A tryptophan stands out in this site on a bacterial DUF2493 domain-containing protein, a large aromatic ring among arginines, lysines and glycine-rich loops.

The target sequence is: MKSIAVIGSRTFADYGLLEETLVDYQISKLISGGAKGADSLAERYATNHGIELVVFKPDWKKYGRGAGPIRNRDIVDAADLVIAFWDGKSKGTKSALDYAEQKNKQVIIKLITNP

The starting design, a 73-residue helical minibinder, is: QSLYEILKKLMDENKDVRMFDTEEIHEFLLDAEVTEEDIKAYFESDPKLKKFYEKHKDEINVLVKQERLEQSQ

Folding the sequences together gives this model.
């Protein structure tokens, strides 16, 4: 079983693609950032399938601007596998993917087109 | 139009703020634990963001209220 982090675009809305991507994994916990888009759909998937959900929200009071990227490190560090539903443009998703590569984490990128 | 789409448009049109992270600002504004004081402090962290928020706050605040209510349902 694997801990799987889902990251991605705020505008990603294709639950079917997310479900198709995740259904083949034995998931011990799903890790999300609590944002809209890919994060929200992953949370819905975890709830629908009775999977333990771990959410890392930014600590805005402690870090202010930049809390998002700091939180993304926690997401990546906690995951065995990072799956990104990425439009190729989101800077936050790019930053998290760069960190995952630096940490030698397993990564799957699902490139999505603009809707 | 969603809050994100409006924020992105407003920020992309303004050379002083288009380098800031629209996705982060959007996530911050929709966090239910973020208070009005937190929002003011966030935008006051940089003079360019403060000016941007003061110019657009009425429109932004309406959209934040609407989308937070939708999240709580």
């Amino acid at each position: 079983m694997k801990s799987i982090a889902v990251i991605g675009s705020r505008t990603f809305a294709d639950y079917g693609l997310l479900e198709e991507t995740l259904v083949d994994y034995q998931i011990s916990k799903l890790i999300s950032g609590g944002a809209k888009g890919a994060d929200s759909l992953a949370e819905r998937y975890a709830t629908n399938h009775g999977i333990e959900l771990v959410v890392f929200k930014p600590d805005w009071k402690k870090y202010g601007r930049g809390a998002g990227p700091i939180r993304n490190r926690d997401i990546v560090d906690a995951a065995d596998l990072v799956i990104a539903f990425w439009d190729g443009k989101s800077k936050g998703t790019k930053s998290a993917l760069d960190y995952a590569e630096q940490k030698n984490k397993q990564v799957i990128i699902k490139l999505i087109t603009n809707p | 139009q969603s809050l994100y789409e409006i924020l992105k448009k407003l920020m992309d049109e303004n050379k002083d703020v288009r380098m800031f992270d629209t996705e982060e600002i959007h996530e911050f504004l929709l966090d239910a634990e973020v208070t009005e004081e937190d929002i003011k402090a966030y935008f006051e962290s940089d003079p360019k963001l403060k000016k941007f928020y003061e110019k657009h706050k009425d429109e932004i605040n309406v959209l934040v209220k609407q989308e937070r209510l939708e999240q709580s349902q």

All structures here are models, and every effect on binding is predicted by scoring them, not measured.

The tryptophan is target W60. At the start, binder helix 2 meets it with E24, E27 and F28, the following loop with D31, and helix 3 with Y42. Binder E27 also forms salt bridges with target R10 and R71. Each mutant is compared with the parent sequence, meaning the best design so far.

The first mutant combines E to A at position 24 with V to I at position 34, and it is inferior by the score. Binder E24 lies against target W60 and R65 and hydrogen bonds to the backbone of G66, A67 and G68, whereas alanine only grazes W60. In the binder's loop, I34 meets W60 more fully than valine does. The lost hydrogen bonds are the likely cost, though the two mutations are not separated.

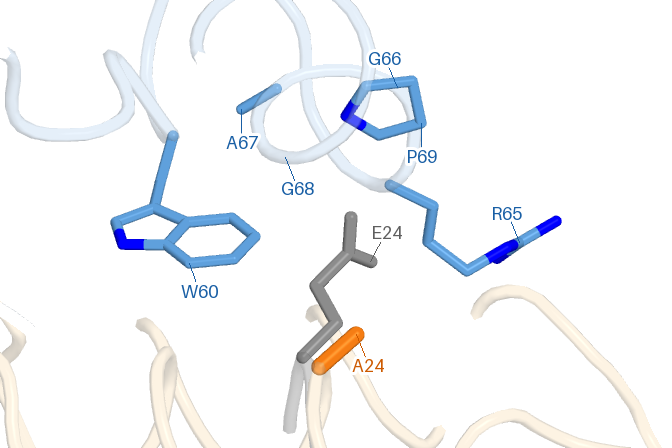
E to A at position 24, with the old side chain gray, the new one orange, and target W60 and R65 through P69 blue. Each close-up shows one of several predicted models, with close polar atoms joined by dashes; the discussion ignores those that don't recur across predictions.

Changing F to W at position 28 gives a far inferior score. The phenylalanine rests against target W60, but with tryptophan the binder cannot be placed reliably. The larger ring may not fit, although there are no dependable contacts to confirm that.

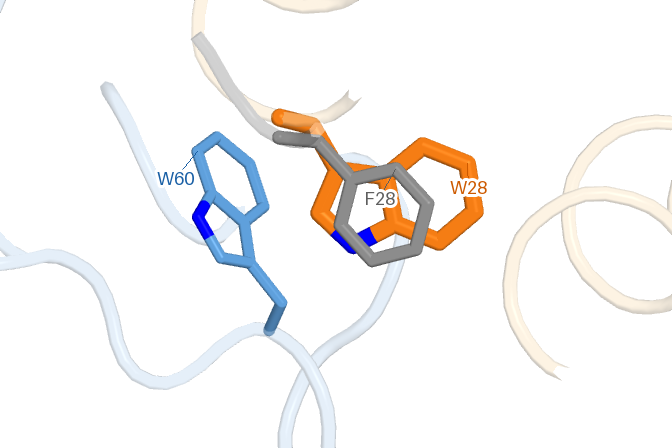
F to W at position 28, beside target W60.

With H to R at position 26, in helix 2, the mutant is inferior to the parent sequence. The histidine only brushes target R10 and K36. Arginine reaches K36 and puts one positive charge next to another, which is probably unfavorable. Binder E23 also ends up near a like charge, target D87.

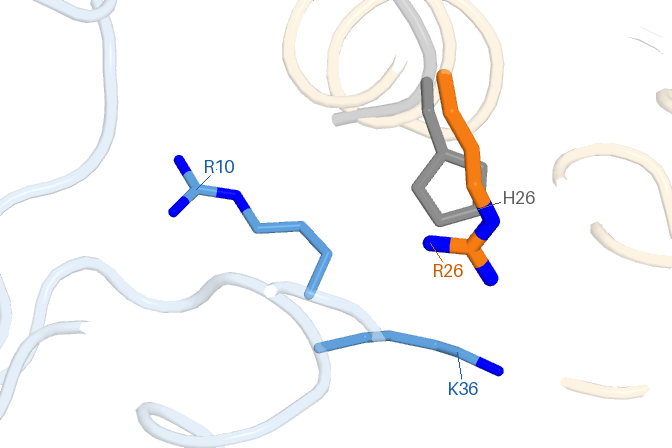
H to R at position 26, with target R10 and K36.

Pairing E to A at position 27 with F to L at position 28 proves far inferior by the score. No trustworthy arrangement of the complex emerges. Alanine cannot make the glutamate's salt bridges to target R10 and R71, and leucine removes an aromatic neighbor of target W60, so either mutation could be responsible.

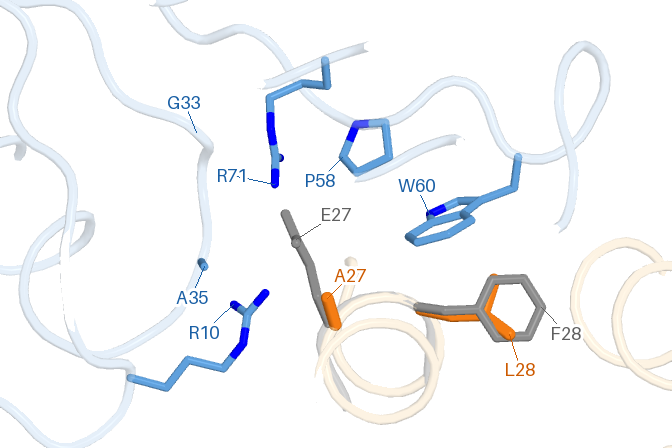
E to A at position 27 and F to L at position 28, near target R10, W60 and R71.

H to E at position 26 is superior by the score, and this mutant becomes the parent sequence. Where histidine hardly engages target R10 and K36, glutamate forms salt bridges with both. Binder E27 gives up its own bridge to R10, while binder D31 gains one to target K57. Taken with the arginine result, this suggests that position 26 benefits from a charge opposite to that of its target neighbors.

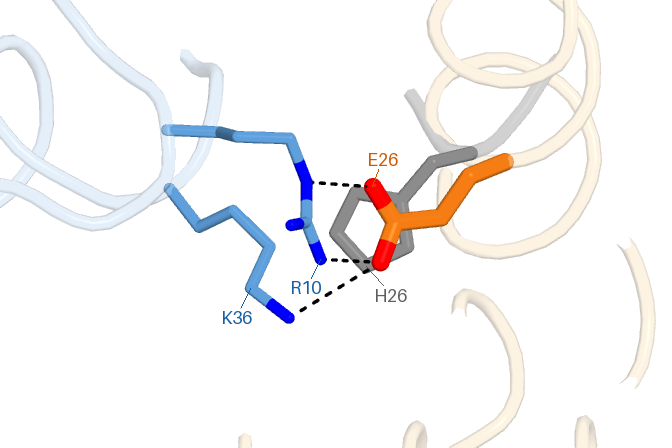
H to E at position 26, with target R10 and K36.

The score for E to M at position 27 is inferior. Methionine touches a broader stretch of the target, adding G34 and P58 to A35 and W60, but it can only lie against R71 where glutamate makes a salt bridge. The bridge from binder D31 to target K57 disappears too. Extra nonpolar contact apparently does not repay the lost charge pairs.

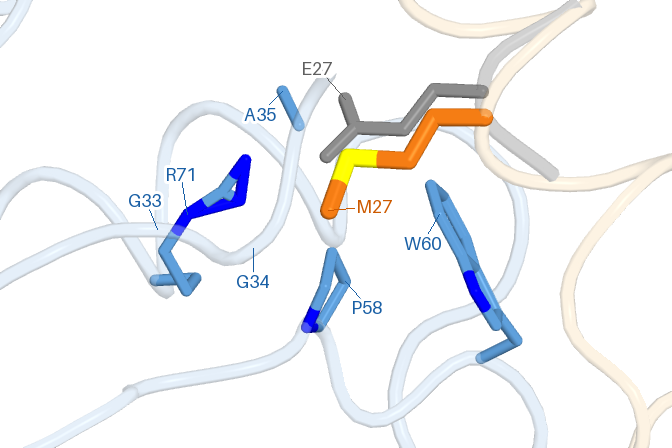
E to M at position 27, among target G34, A35, P58, W60 and R71.

Together, F to M at position 28 and S to E at position 45 give a superior score, and both are carried forward. The flexible methionine keeps the contact with target W60. In helix 3, serine's hydrogen bond to target R65 gives way to a glutamate that touches G64 and bonds to the R65 backbone. Binder D31 also settles against W60. Neither mutation can be credited alone.

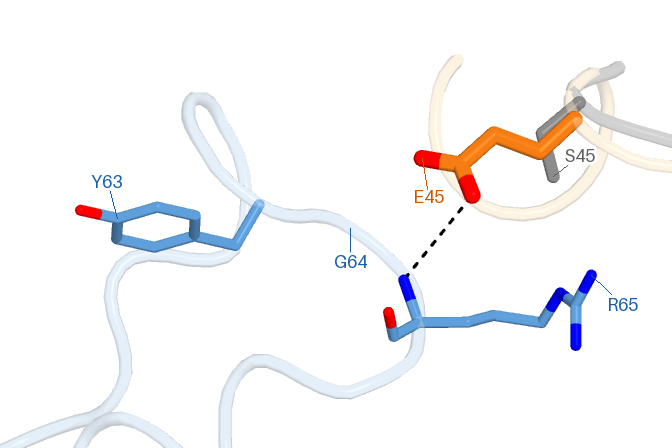
S to E at position 45, beside target Y63, G64 and R65.

D to Y at position 31 leaves the mutant far inferior to the parent sequence. From the binder's loop, aspartate makes both a salt bridge to target K57 and a hydrogen bond to W60. Tyrosine lies along K57, P58 and W60 but makes neither polar interaction, which suggests that those bonds matter more here than covering surface.

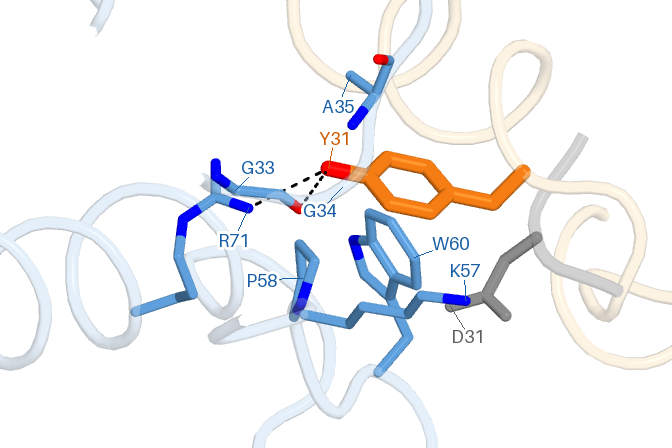
D to Y at position 31, with target residues including K57, P58 and W60.

A mutant with D to N at position 31 and V to A at position 34 is also far inferior. Asparagine is about the size of aspartate but neutral, and although it still touches target W60, it loses the hydrogen bond and the K57 bridge. Alanine gives up the W60 contact that valine makes in this parent sequence. The result fits a need for charge at position 31, though the smaller residue at 34 may contribute.

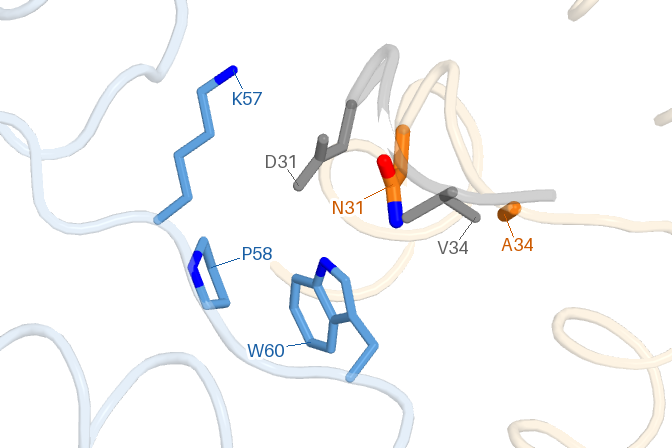
D to N at position 31 and V to A at position 34, near target K57, P58 and W60.

Reverting M to F at position 28 while changing D to Q at position 31 yields a far inferior score. Both new side chains touch target W60, but glutamine lacks the aspartate's two polar interactions, and binder E24 loses its bond to the target G66 backbone. The reversion may play a part, yet the loss of D31 is the common thread with the two preceding mutants.

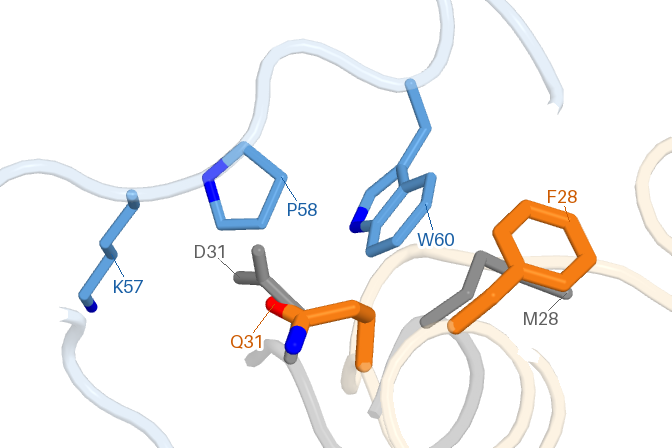
D to Q at position 31 and M to F at position 28, near target K57, P58 and W60.

Y to E at position 42, in helix 3, is far inferior by the score. Tyrosine spans target W60, G64 and R65. Glutamate gains a salt bridge and hydrogen bonds with R65 but leaves W60, and polar links from binder E24, D31 and E45 are lost. I infer that the ring supports the surrounding interface in a way that a new charge pair cannot replace.

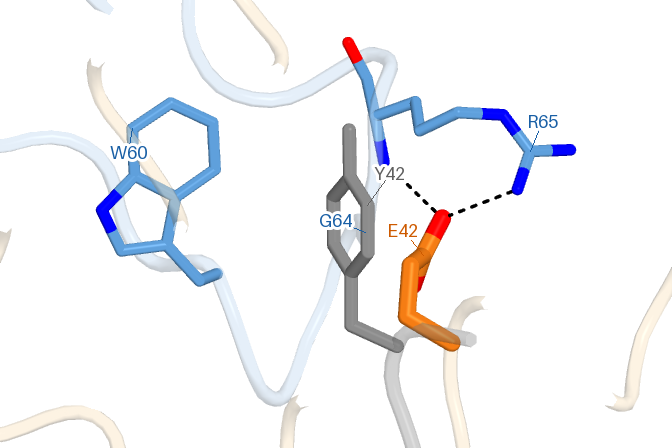
Y to E at position 42, with target W60, G64 and R65.

In helix 1, Y to F at position 4 and I to V at position 6 make a mutant that is superior by the score, and it becomes the parent sequence. The outgoing tyrosine has no consistent target contact at this stage, whereas phenylalanine leans on target R10. Position 6 makes no lasting contact with either side chain. The R10 contact is a plausible explanation, but an effect of valine within the binder cannot be excluded.

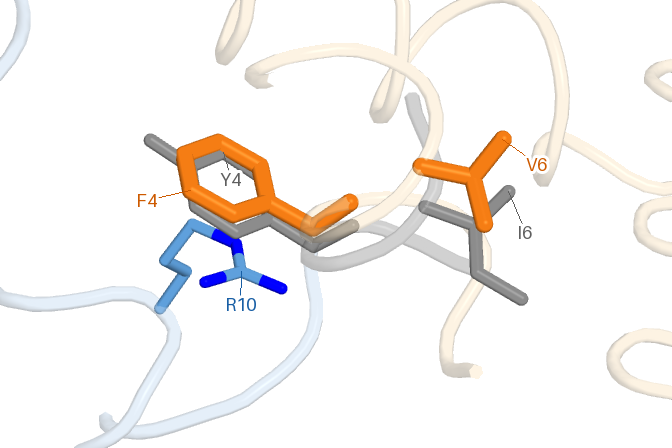
Y to F at position 4 and I to V at position 6, with target R10.

Combining F to R at position 4 with L to T at position 49 produces an inferior score. Arginine touches target T11 instead of R10, and R10 switches its salt bridge from binder E26 to E23 and E27. In helix 4, threonine gains a hydrogen bond to target R65, which leucine only skims. With gains as well as losses, the contacts do not clearly explain the outcome.

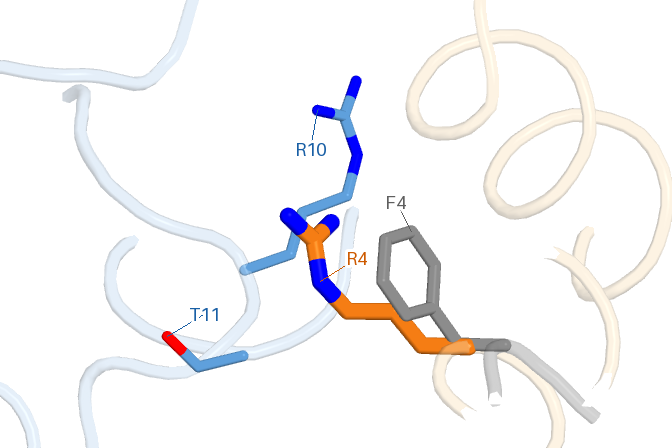
F to R at position 4, beside target R10 and T11.

E to W at position 24, together with E to Q at position 27, is inferior by the score. The new tryptophan reaches target G68, P69 and G92 but gives up the hydrogen bond to the G66 backbone. Glutamine trades the salt bridge with target R71 for a bond to the G33 backbone, and binder D31 loses its hydrogen bond to target W60. The new contacts seem not to make up for the two missing carboxylates.

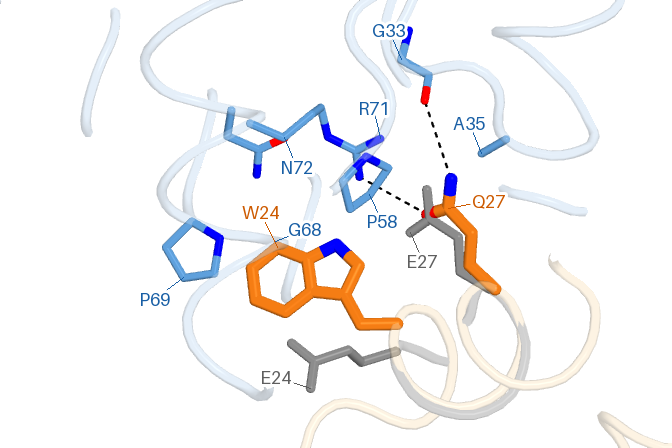
E to W at position 24 and E to Q at position 27, among target G33, G68, P69 and R71.

With F to I at position 4 and M to S at position 28, the score is far inferior. Isoleucine leaves target R10 and scarcely reaches T11. Serine still touches target W60 but has much less nonpolar surface to offer. The links from binder E24 to target G66 and from binder D31 to target K57 also go, so one or both mutations may unsettle the wider interface.

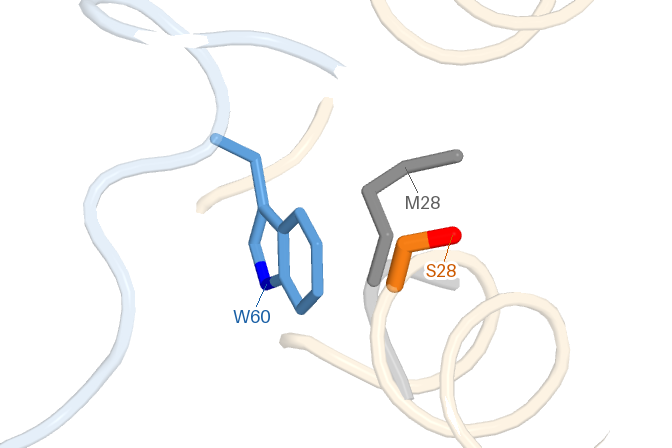
M to S at position 28, beside target W60.

The mutant carrying L to K at position 30 and E to D at position 45 is far inferior to the parent sequence. Leucine in helix 2 only grazes target K36, and lysine brings a like charge close to it. In this parent sequence, E45 makes a salt bridge with target R65, bonds to its backbone and touches G64. The shorter aspartate keeps only the bridge. Repulsion and lost reach could both contribute.

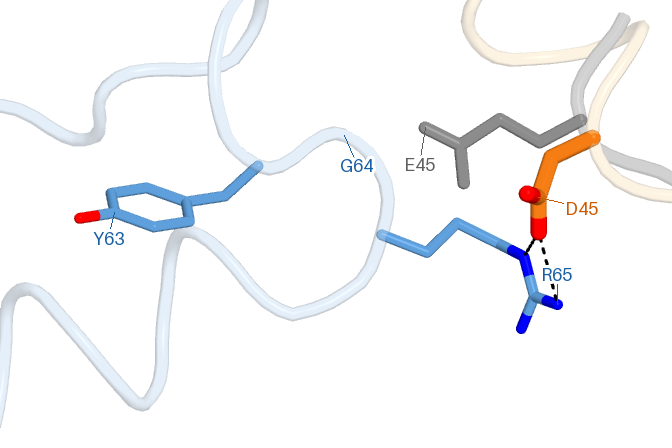
E to D at position 45, beside target Y63, G64 and R65.

Two reversions, F to Y at position 4 and E to H at position 26, come out far inferior by the score. Tyrosine loses the contact with target R10, and histidine loses the salt bridges to R10 and K36. Binder E27 regains its bridge to R10, apparently without compensating. This agrees with the earlier gain from E26 alone.

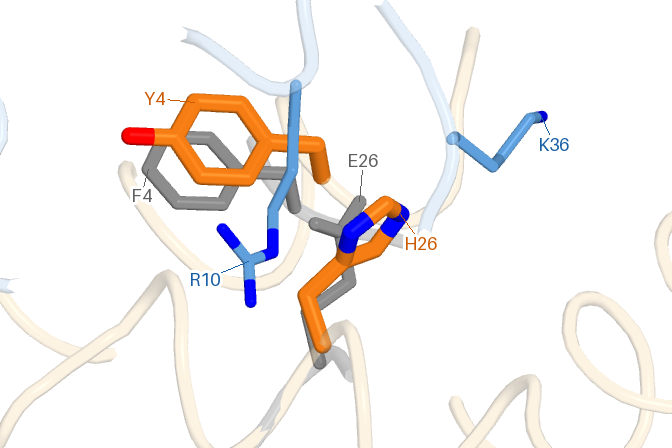
E to H at position 26 and F to Y at position 4, with target R10 and K36.

K to P at position 15 with E to S at position 45 gives an inferior score. Position 15 sits in a loop and has no stable target contact either way, though proline could alter the binder's backbone. Serine hydrogen bonds to target R65 but lacks the glutamate's salt bridge, backbone bond and G64 contact, which is the more visible explanation.

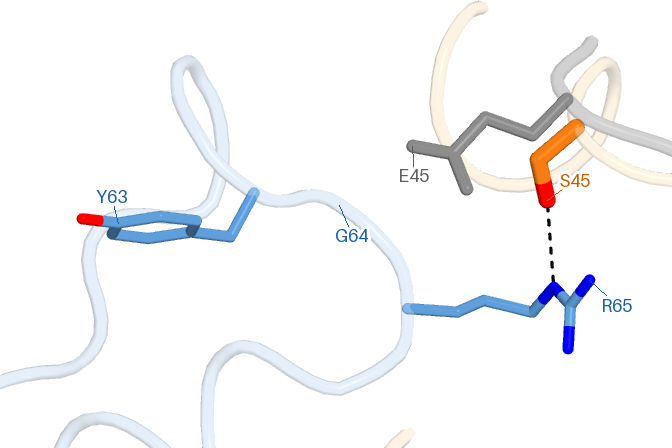
E to S at position 45, beside target Y63, G64 and R65.

The best design overall carries Y to F at position 4, I to V at position 6, H to E at position 26, F to M at position 28 and S to E at position 45. It is far superior to the start by the score, and its interface is predicted with confidence.

Its sequence is: QSLFEVLKKLMDENKDVRMFDTEEIEEMLLDAEVTEEDIKAYFEEDPKLKKFYEKHKDEINVLVKQERLEQSQ

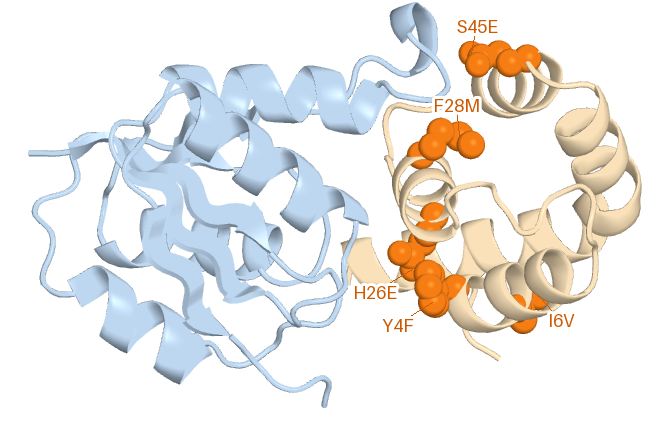
The whole final complex, with the target pale blue, the binder pale orange, and side chains that differ from the start as orange spheres.

The predictions favor a binder that surrounds target W60 with nonpolar side chains and meets the nearby positive charges with well-placed acids. Binder M28, V34 and Y42 supply the nonpolar contact, while F4 rests against target R10. Single mutations give the clearest support to the aromatic ring at position 42 and to three acids: E26 for target R10 and K36, E27 for R71, and D31 for K57 and the hydrogen bond to W60. Glutamates at binder positions 24 and 45 appear suited to reaching the target backbone at G66 and R65, although the case for them, as for F4, M28 and V34, rests on paired mutations.

The predictions disfavor positive charge near target K36, tryptophan at binder position 28, and replacing the acid at 27 or 31 with a neutral side chain, even one that touches more of the target. Nor do they favor acids everywhere on this basic site: at position 42, a ring against target W60 is preferred to another salt bridge.